Interviewer: The target is the pilus assembly protein HicB from Paenibacillaceae, possibly just one domain of it: MSKKDVYRFWALLDTADEGISVRFPDLPGCLTSGDSAEEAYAAAREALEGFLYVMEQDGDSIPAPSPLDVILAQADVGEAACDVQVYMPVVREAMENKAVKKTLSVPKWLNDAAESQHLNFSQVLQEGLKRNLGIDNQRV

The starting design is a 73-residue minibinder: ESELERWFPFALRYAKHLIRNSDGRHRKAAEKLIEELEELYDMAGKLSRREVIRRLSKAMRPIQAFFRELRRQ

Predicted complex (target, then binder):
């Protein structure tokens, strides 16, 4: 299976009580809510982005979206369908650039020397990793 | 009924994924959320399908806010 840049899924918005519940019939577990229609739609987009990202990271198959008539057949009274589209490269870039904490051991003499020079351990590590991976092109 | 069996595993895995990718500051909040989801699963046979979905939808809000925070940094 290959990653796609764009995904579109129908959400069902339920206004039964206070707030609006959002579910994606094609993606069980992709749920959220908002206090208004505007908030619920924004939440739906963010929930879909996060859910698909996790599915991609876990290697899960992302199903094809159902057509609207299939979605409406699953709707409860009082639910409205909403077309939600996401662009995953933006999500992946944001998550891939996030710092990841690593616990490392360094010999004391080397640690003390590096600290005395006020070296940024994280920056030095990243430069070393990029060099060993052949990924030092951001500084062209 | 069987819809619930589809919803819970994904929600739980999503929460666990966020815990693995967060600092310790948010870990307790995420663990508490997992406990709430498991508790709701145990009660699901006593609630209507619509009520279960409503409670799940609200329970997922903190996870989503957590994901939004991760994306900003």
């Amino acid at each position: 299976m290959s990653k796609k840049d764009v995904y579109r899924f129908w959400a069902l918005l339920d206004t039964a009580d206070e707030g609006i519940s959002v579910r994606f019939p094609d993606l069980p577990g992709c749920l959220t809510s908002g206090d208004s229609a505007e908030e619920a739609y924004a939440a739906a987009r963010e929930a879909l982005e996060g859910f698909l990202y996790v599915m991609e990271q876990d290697g899960d198959s992302i199903p094809a979206p159902s057509p609207l008539d299939v979605i409406l057949a699953q709707a409860d009274v009082g639910e409205a369908a909403c077309d939600v589209q996401v662009y995953m490269p933006v999500v992946r870039e944001a998550m891939e650039n996030k710092a990841v904490k690593k616990t490392l051991s360094v010999p004391k003499w080397l640690n003390d020397a590096a600290e005395s020079q006020h070296l940024n351990f994280s920056q030095v590590l990243q430069e070393g990793l990029k060099r060993n991976l052949g990924i030092d092109n951001q500084r062209v | 009924e069987s819809e619930l069996e589809r919803w819970f595993p994904f929600a739980l895995r999503y929460a666990k994924h966020l815990i693995r990718n967060s600092d310790g500051r948010h870990r307790k909040a995420a663990e508490k959320l997992i406990e709430e989801l498991e508790e709701l699963y145990d009660m699901a046979g006593k609630l209507s399908r619509r009520e279960v979905i409503r409670r799940l939808s609200k329970a997922m809000r903190p996870i989503q806010a957590f994901f939004r925070e991760l994306r900003r940094q």

Where do they meet?

Designer: The binder's first helix lies against the target's Pro28 loop and the helix carrying Phe51 and Val54. Its third helix crosses the target strands bearing Ser21 and Leu31 and reaches toward Met95. The structures and effects discussed here are all computed predictions, untested by experiment. Each variant is compared with the incumbent, the best design so far.

Interviewer: If we swap in Ser57→Phe, does the binder hold onto the target any differently?

Designer: Yes, it is predicted to hold far less well. Ser57, on the third helix, nestles against the target's Ser21 and Thr32. With phenylalanine, no reliable bound arrangement emerges, perhaps because the ring has no room.

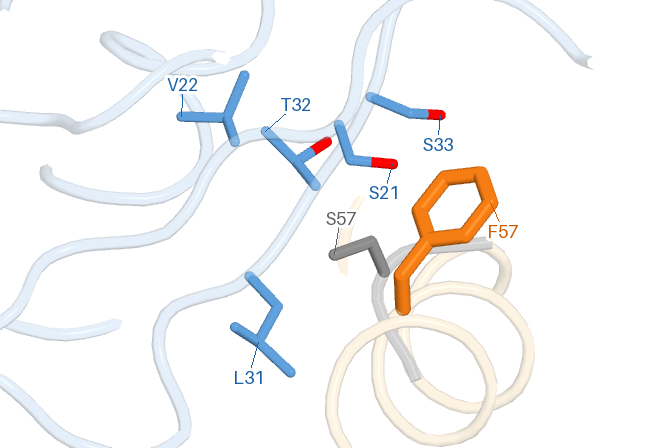
Ser57→Phe near target Ser21, Leu31 and Thr32, with the old side chain gray, the new one orange and target residues blue. Throughout, dashed lines are the polar contacts of just the one model drawn; some don't hold up in repeat predictions, and the text doesn't count them.

Interviewer: Does Arg49→Asp reduce the binder's affinity?

Designer: No, predicted affinity stays about level. Arg49, on the third helix, forms a salt bridge with target Asp76 but sits near the like-charged Arg23. Aspartate keeps no lasting contact, so losing an attraction and a repulsion may balance out.

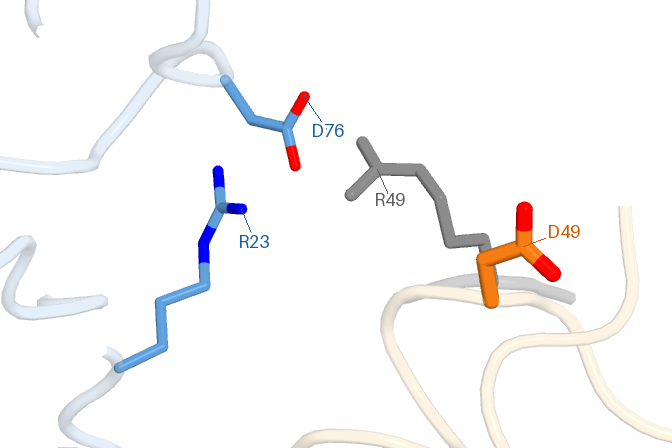
Arg49→Asp with target Arg23 and Asp76.

Interviewer: Does the Ser57→Thr variant show enhanced affinity over the incumbent?

Designer: No, its computed affinity is diminished. Serine's fit against target Ser21 and Thr32 gives way to an uncertain docking. Threonine keeps the hydroxyl and adds only a methyl, which suggests very little spare space.

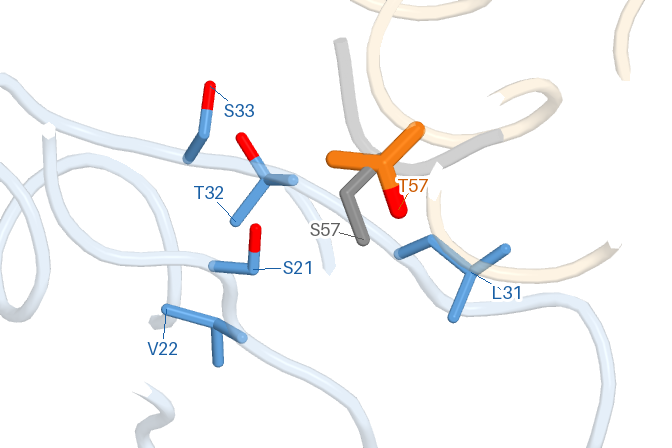
Ser57→Thr beside target Ser21, Leu31 and Thr32.

Interviewer: Does the Tyr14→Trp variant bind less well than the incumbent?

Designer: No, it is expected to bind about as well. Tyr14, on the first helix, covers target Gly50, Phe51 and Val54. Tryptophan keeps the latter two, while binder Arg50 picks up packing on target Asp76. The larger ring brings no evident benefit.

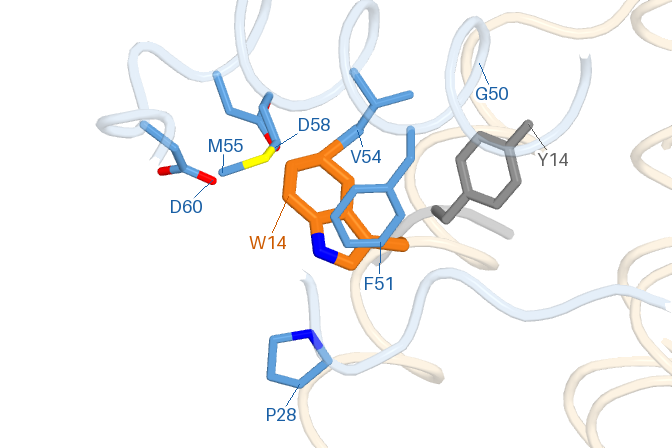
Tyr14→Trp with target Gly50, Phe51 and Val54.

Interviewer: Should I prioritize Arg71→Lys when choosing which binders to make?

Designer: There's no particular reason to; modelled binding is essentially unchanged. Either residue, at the end of the third helix, forms a salt bridge with target Glu49. Lysine also touches target Ala94, and elsewhere binder Glu51 comes near the like-charged target Asp17.

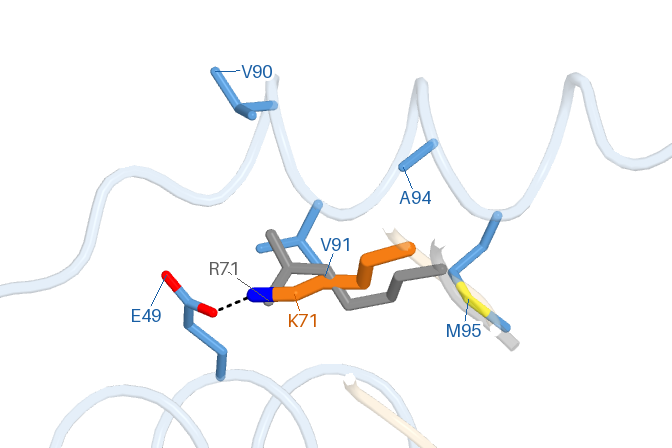
Arg71→Lys with target Glu49 and Ala94.

Interviewer: Describe the change in predicted affinity from Arg49→Lys.

Designer: It holds steady. Lysine keeps the positive charge but has neither arginine's bridge to target Asp76 nor its closeness to Arg23. Since aspartate fares similarly, this position seems to contribute little.

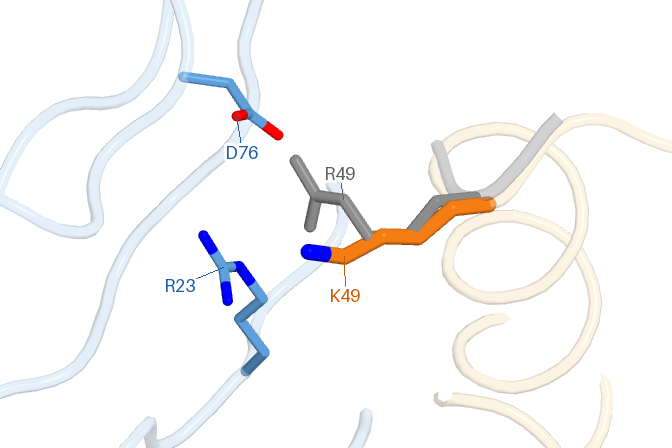
Arg49→Lys near target Arg23 and Asp76.

Interviewer: With Ser57→Asn, does the binder's hold change?

Designer: Yes, it loosens in the prediction. Asparagine trades serine's contact with target Ser21 for Leu31, stays against Thr32 and hydrogen bonds to its backbone. But binder Met60 loses its packing on target Leu31, so the new bond may come at the expense of the surrounding fit.

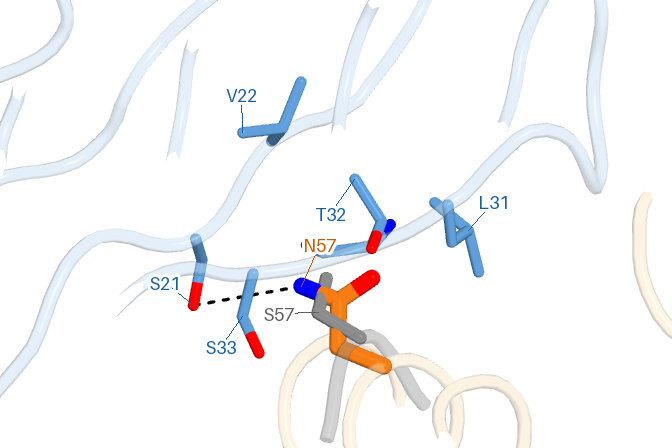
Ser57→Asn among target Ser21, Leu31 and Thr32.

Interviewer: Does Ser57→Ile reduce affinity?

Designer: Yes, it reduces the computed affinity. Isoleucine keeps target Ser21 and Thr32 and adds Leu31. Elsewhere, though, binder Phe10 comes off target Pro28, binder His17 off target Val54, and binder Ile53 off target Arg23. Extra bulk here plausibly props the two proteins apart.

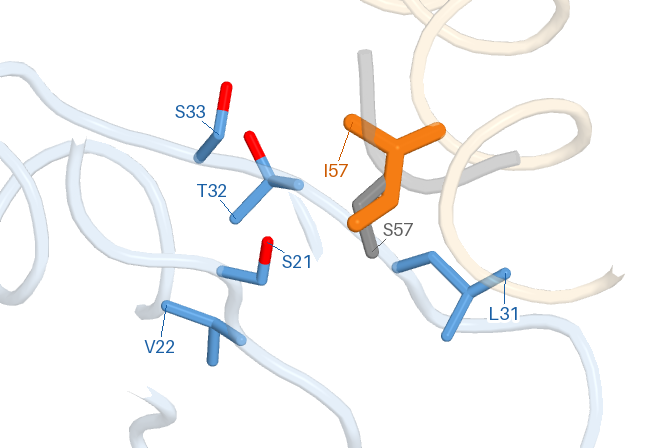
Ser57→Ile against target Ser21, Leu31 and Thr32.

Interviewer: Does Gln73→Met enhance affinity over the incumbent?

Designer: No, the two are predicted to be comparable. The binder's terminal glutamine only grazes target Lys98 and Ala99, and methionine just brushes Lys98. Binder Arg50 gains packing on target Asp76, but the added hydrophobic side chain has almost nothing to rest on.

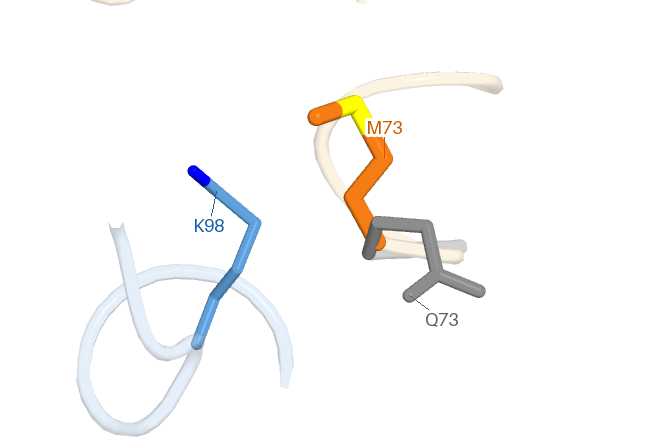
Gln73→Met near target Lys98.

Interviewer: Does the Trp7→Glu variant bind less well than the incumbent?

Designer: No, it is predicted to bind better, and it becomes the incumbent. Trp7, early in the first helix, spreads over target Arg23, Pro28, Gly29 and Leu31. Glutamate keeps Pro28 and hydrogen bonds to the Gly29 backbone. A slimmer, polar side chain may suit this loop's exposed backbone better than a bulky ring, even though it touches less.

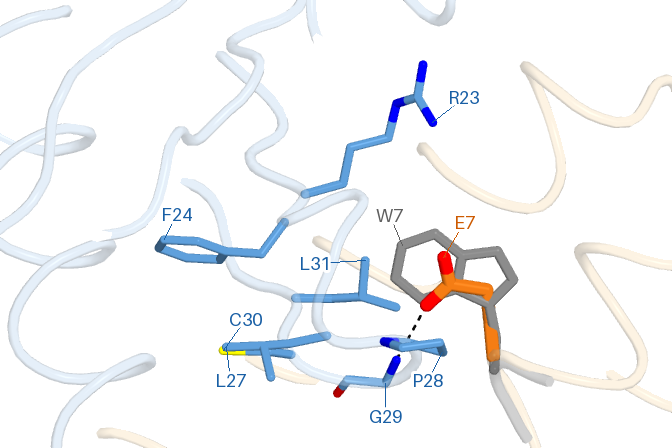
Trp7→Glu with target Arg23, Pro28, Gly29 and Leu31.

Interviewer: Should I prioritize Glu7→Gln?

Designer: Not especially; expected binding is about the same, so glutamate stays. Glutamine retains the packing on target Pro28 and the bond to Gly29, and adds Leu31. That suggests the gain over tryptophan doesn't depend on negative charge.

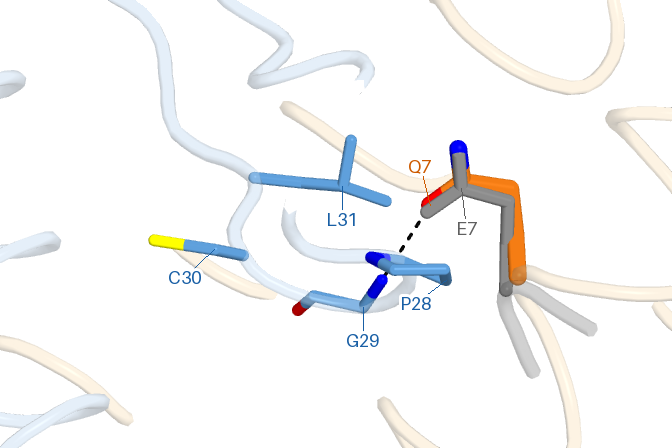
Glu7→Gln beside target Pro28, Gly29 and Leu31.

Interviewer: What happens to predicted affinity with Tyr14→Phe?

Designer: It hardly moves. Phenylalanine sits on target Gly50, Phe51 and Val54 just as tyrosine does. The ring apparently does the work, and the hydroxyl is dispensable.

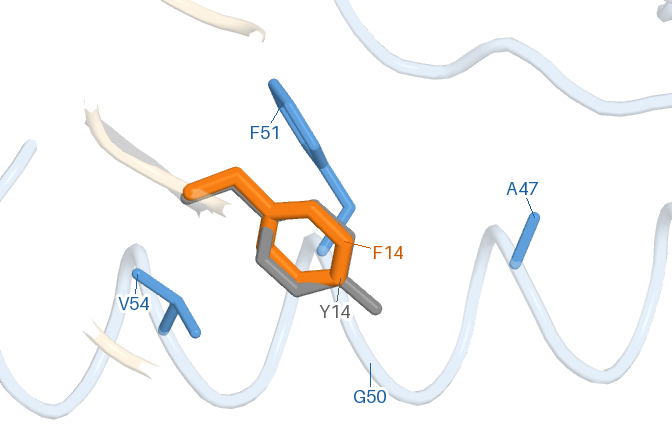
Tyr14→Phe over target Gly50, Phe51 and Val54.

Interviewer: If we swap in Lys16→Arg, does the binder hold on any differently?

Designer: Not really; the modelled hold is much as before. Neither side chain at this first-helix position stays in touch with the target. Binder Gln73 settles against target Lys98, without a noticeable payoff.

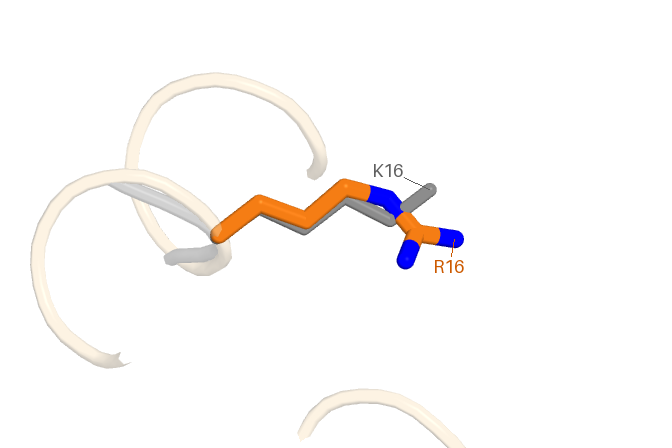
Lys16→Arg, with no target residue close enough to be drawn.

Interviewer: Does His17→Phe reduce affinity?

Designer: No, it raises predicted affinity, and this variant takes over as incumbent. His17, on the first helix, rests on target Val54 and Gln57, whereas phenylalanine rests on Val54 and Tyr53. A nonpolar ring probably suits that hydrophobic patch better.

The neighbors shift too. Binder Phe10 leaves target Pro28 for Gly29 and Val54, and binder Tyr14 loses target Phe51. Binder Glu7 now packs on target Gly29 without the hydrogen bond, so that bond seems inessential.

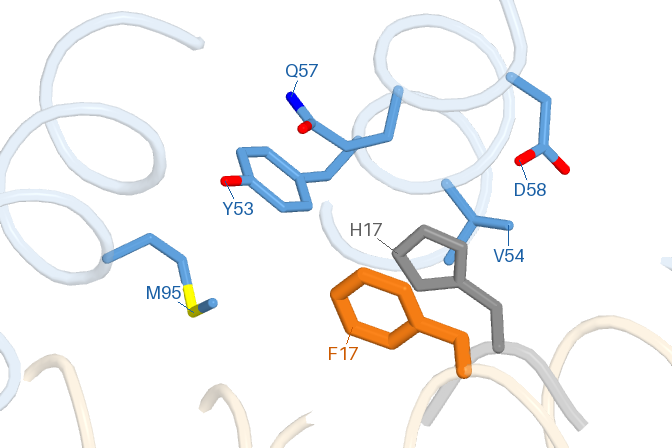
His17→Phe with target Tyr53, Val54 and Gln57.

Interviewer: Does the Lys58→Arg variant show enhanced affinity?

Designer: No, its computed affinity is comparable. Both side chains, on the third helix, only skim target Glu18 and Ser33, so exchanging one positive group for another changes little.

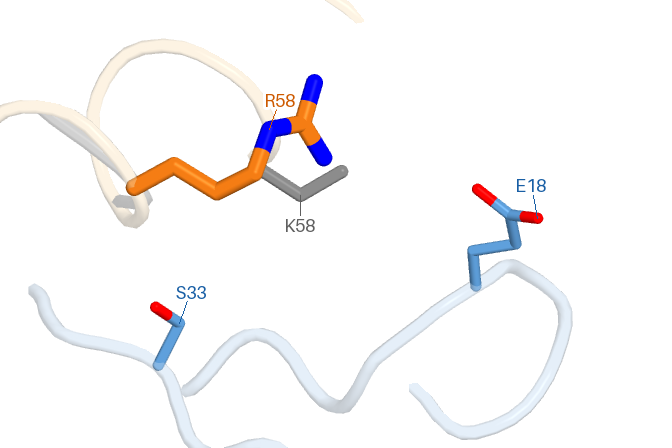
Lys58→Arg near target Glu18 and Ser33.

Interviewer: Does Asn21→Tyr bind less well than the incumbent?

Designer: No, about equally well in the prediction. At the end of the first helix, a backbone hydrogen bond with target Lys98 is replaced by ring packing on target Met95. Binder Asp23 gains packing on target Lys101. Binder Arg71 approaches the like-charged target Arg45, while binder Glu51 moves away from target Asp17. These gains and losses may offset each other.

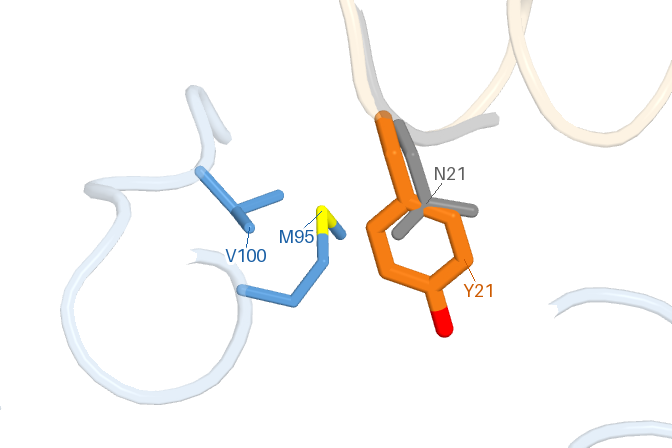
Asn21→Tyr with target Met95 and Val100.

Interviewer: Is Asp23→Glu worth prioritizing?

Designer: Not particularly; predicted binding stays about where it is. Asp23, in a binder loop, forms a salt bridge with target Lys101, and the longer glutamate finds no stable partner. That bridge is probably worth little, as is common for pairs exposed to water.

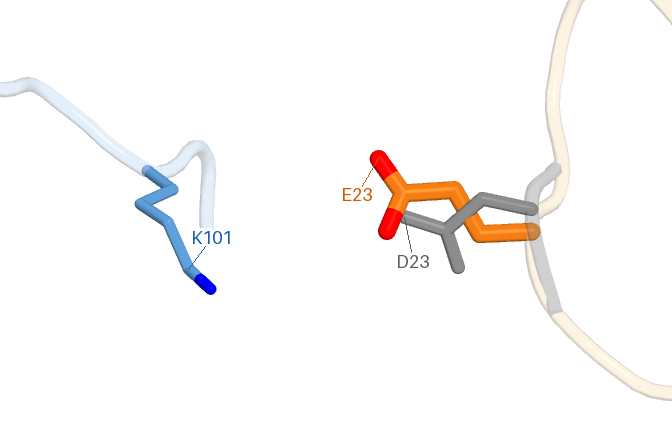
Asp23→Glu near target Lys101.

Interviewer: How does predicted affinity respond to Gln64→Asn?

Designer: It holds steady. In the incumbent, Gln64 on the third helix hydrogen bonds to target Thr32 and the Leu31 backbone, and packs on Ala47. The shorter amide does all of this too. Binder Lys58 also gains a hydrogen bond to the target's Glu18 backbone, with no clear benefit.

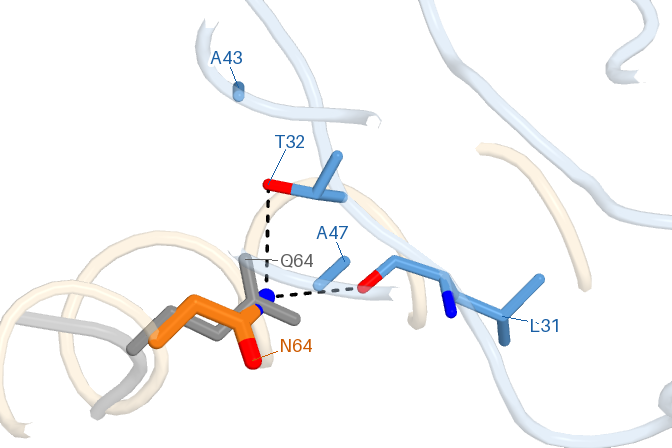
Gln64→Asn among target Leu31, Thr32 and Ala47.

Interviewer: Which design comes out best overall?

Designer: The one carrying Trp7→Glu and His17→Phe. It is predicted to bind far better than the start, with a confidently modelled interface. Its sequence is: ESELEREFPFALRYAKFLIRNSDGRHRKAAEKLIEELEELYDMAGKLSRREVIRRLSKAMRPIQAFFRELRRQ

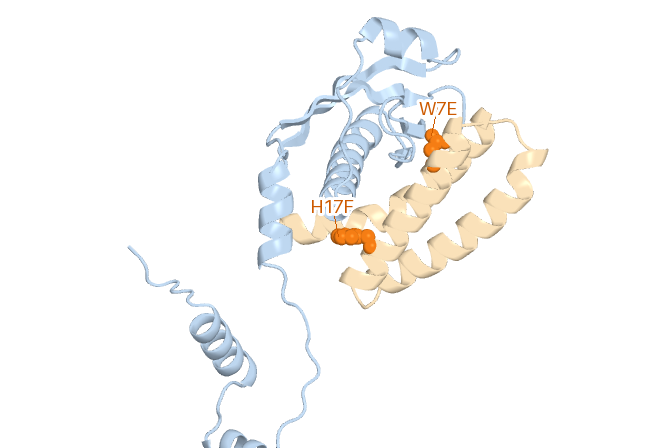
The whole final complex, with the target pale blue, the binder pale orange and the side chains that differ from the start as orange spheres.

Interviewer: So what does this target want from a binder?

Designer: On the first helix, the predictions favor aromatic rings over the target's Gly50, Tyr53 and Val54 surface. That means phenylalanine rather than histidine at 17, and tyrosine, phenylalanine or tryptophan at 14. At 7, beside the target's Pro28 loop, they favor glutamate or glutamine over tryptophan.

On the third helix, they favor serine at 57, close against target Ser21 and Thr32. Either amide serves at 64, and either arginine or lysine at 71, opposite target Glu49.

Other positions carry the modelled interface without having been varied. Binder Phe10 joins the aromatic patch, Ile53, Leu56 and Met60 cover target Leu31, and Phe66, Phe67 and Leu70 gather around target Met95. The binder's arginines at 13, 50, 54, 61 and 68 pair with the target's acidic residues.

The main thing to avoid is enlarging binder position 57, where every replacement tried lowers predicted binding, phenylalanine most of all. The swaps at 16, 21, 23, 49, 58 and 73 make little computed difference, so an extra contact at the rim is, by itself, a poor reason to choose a design.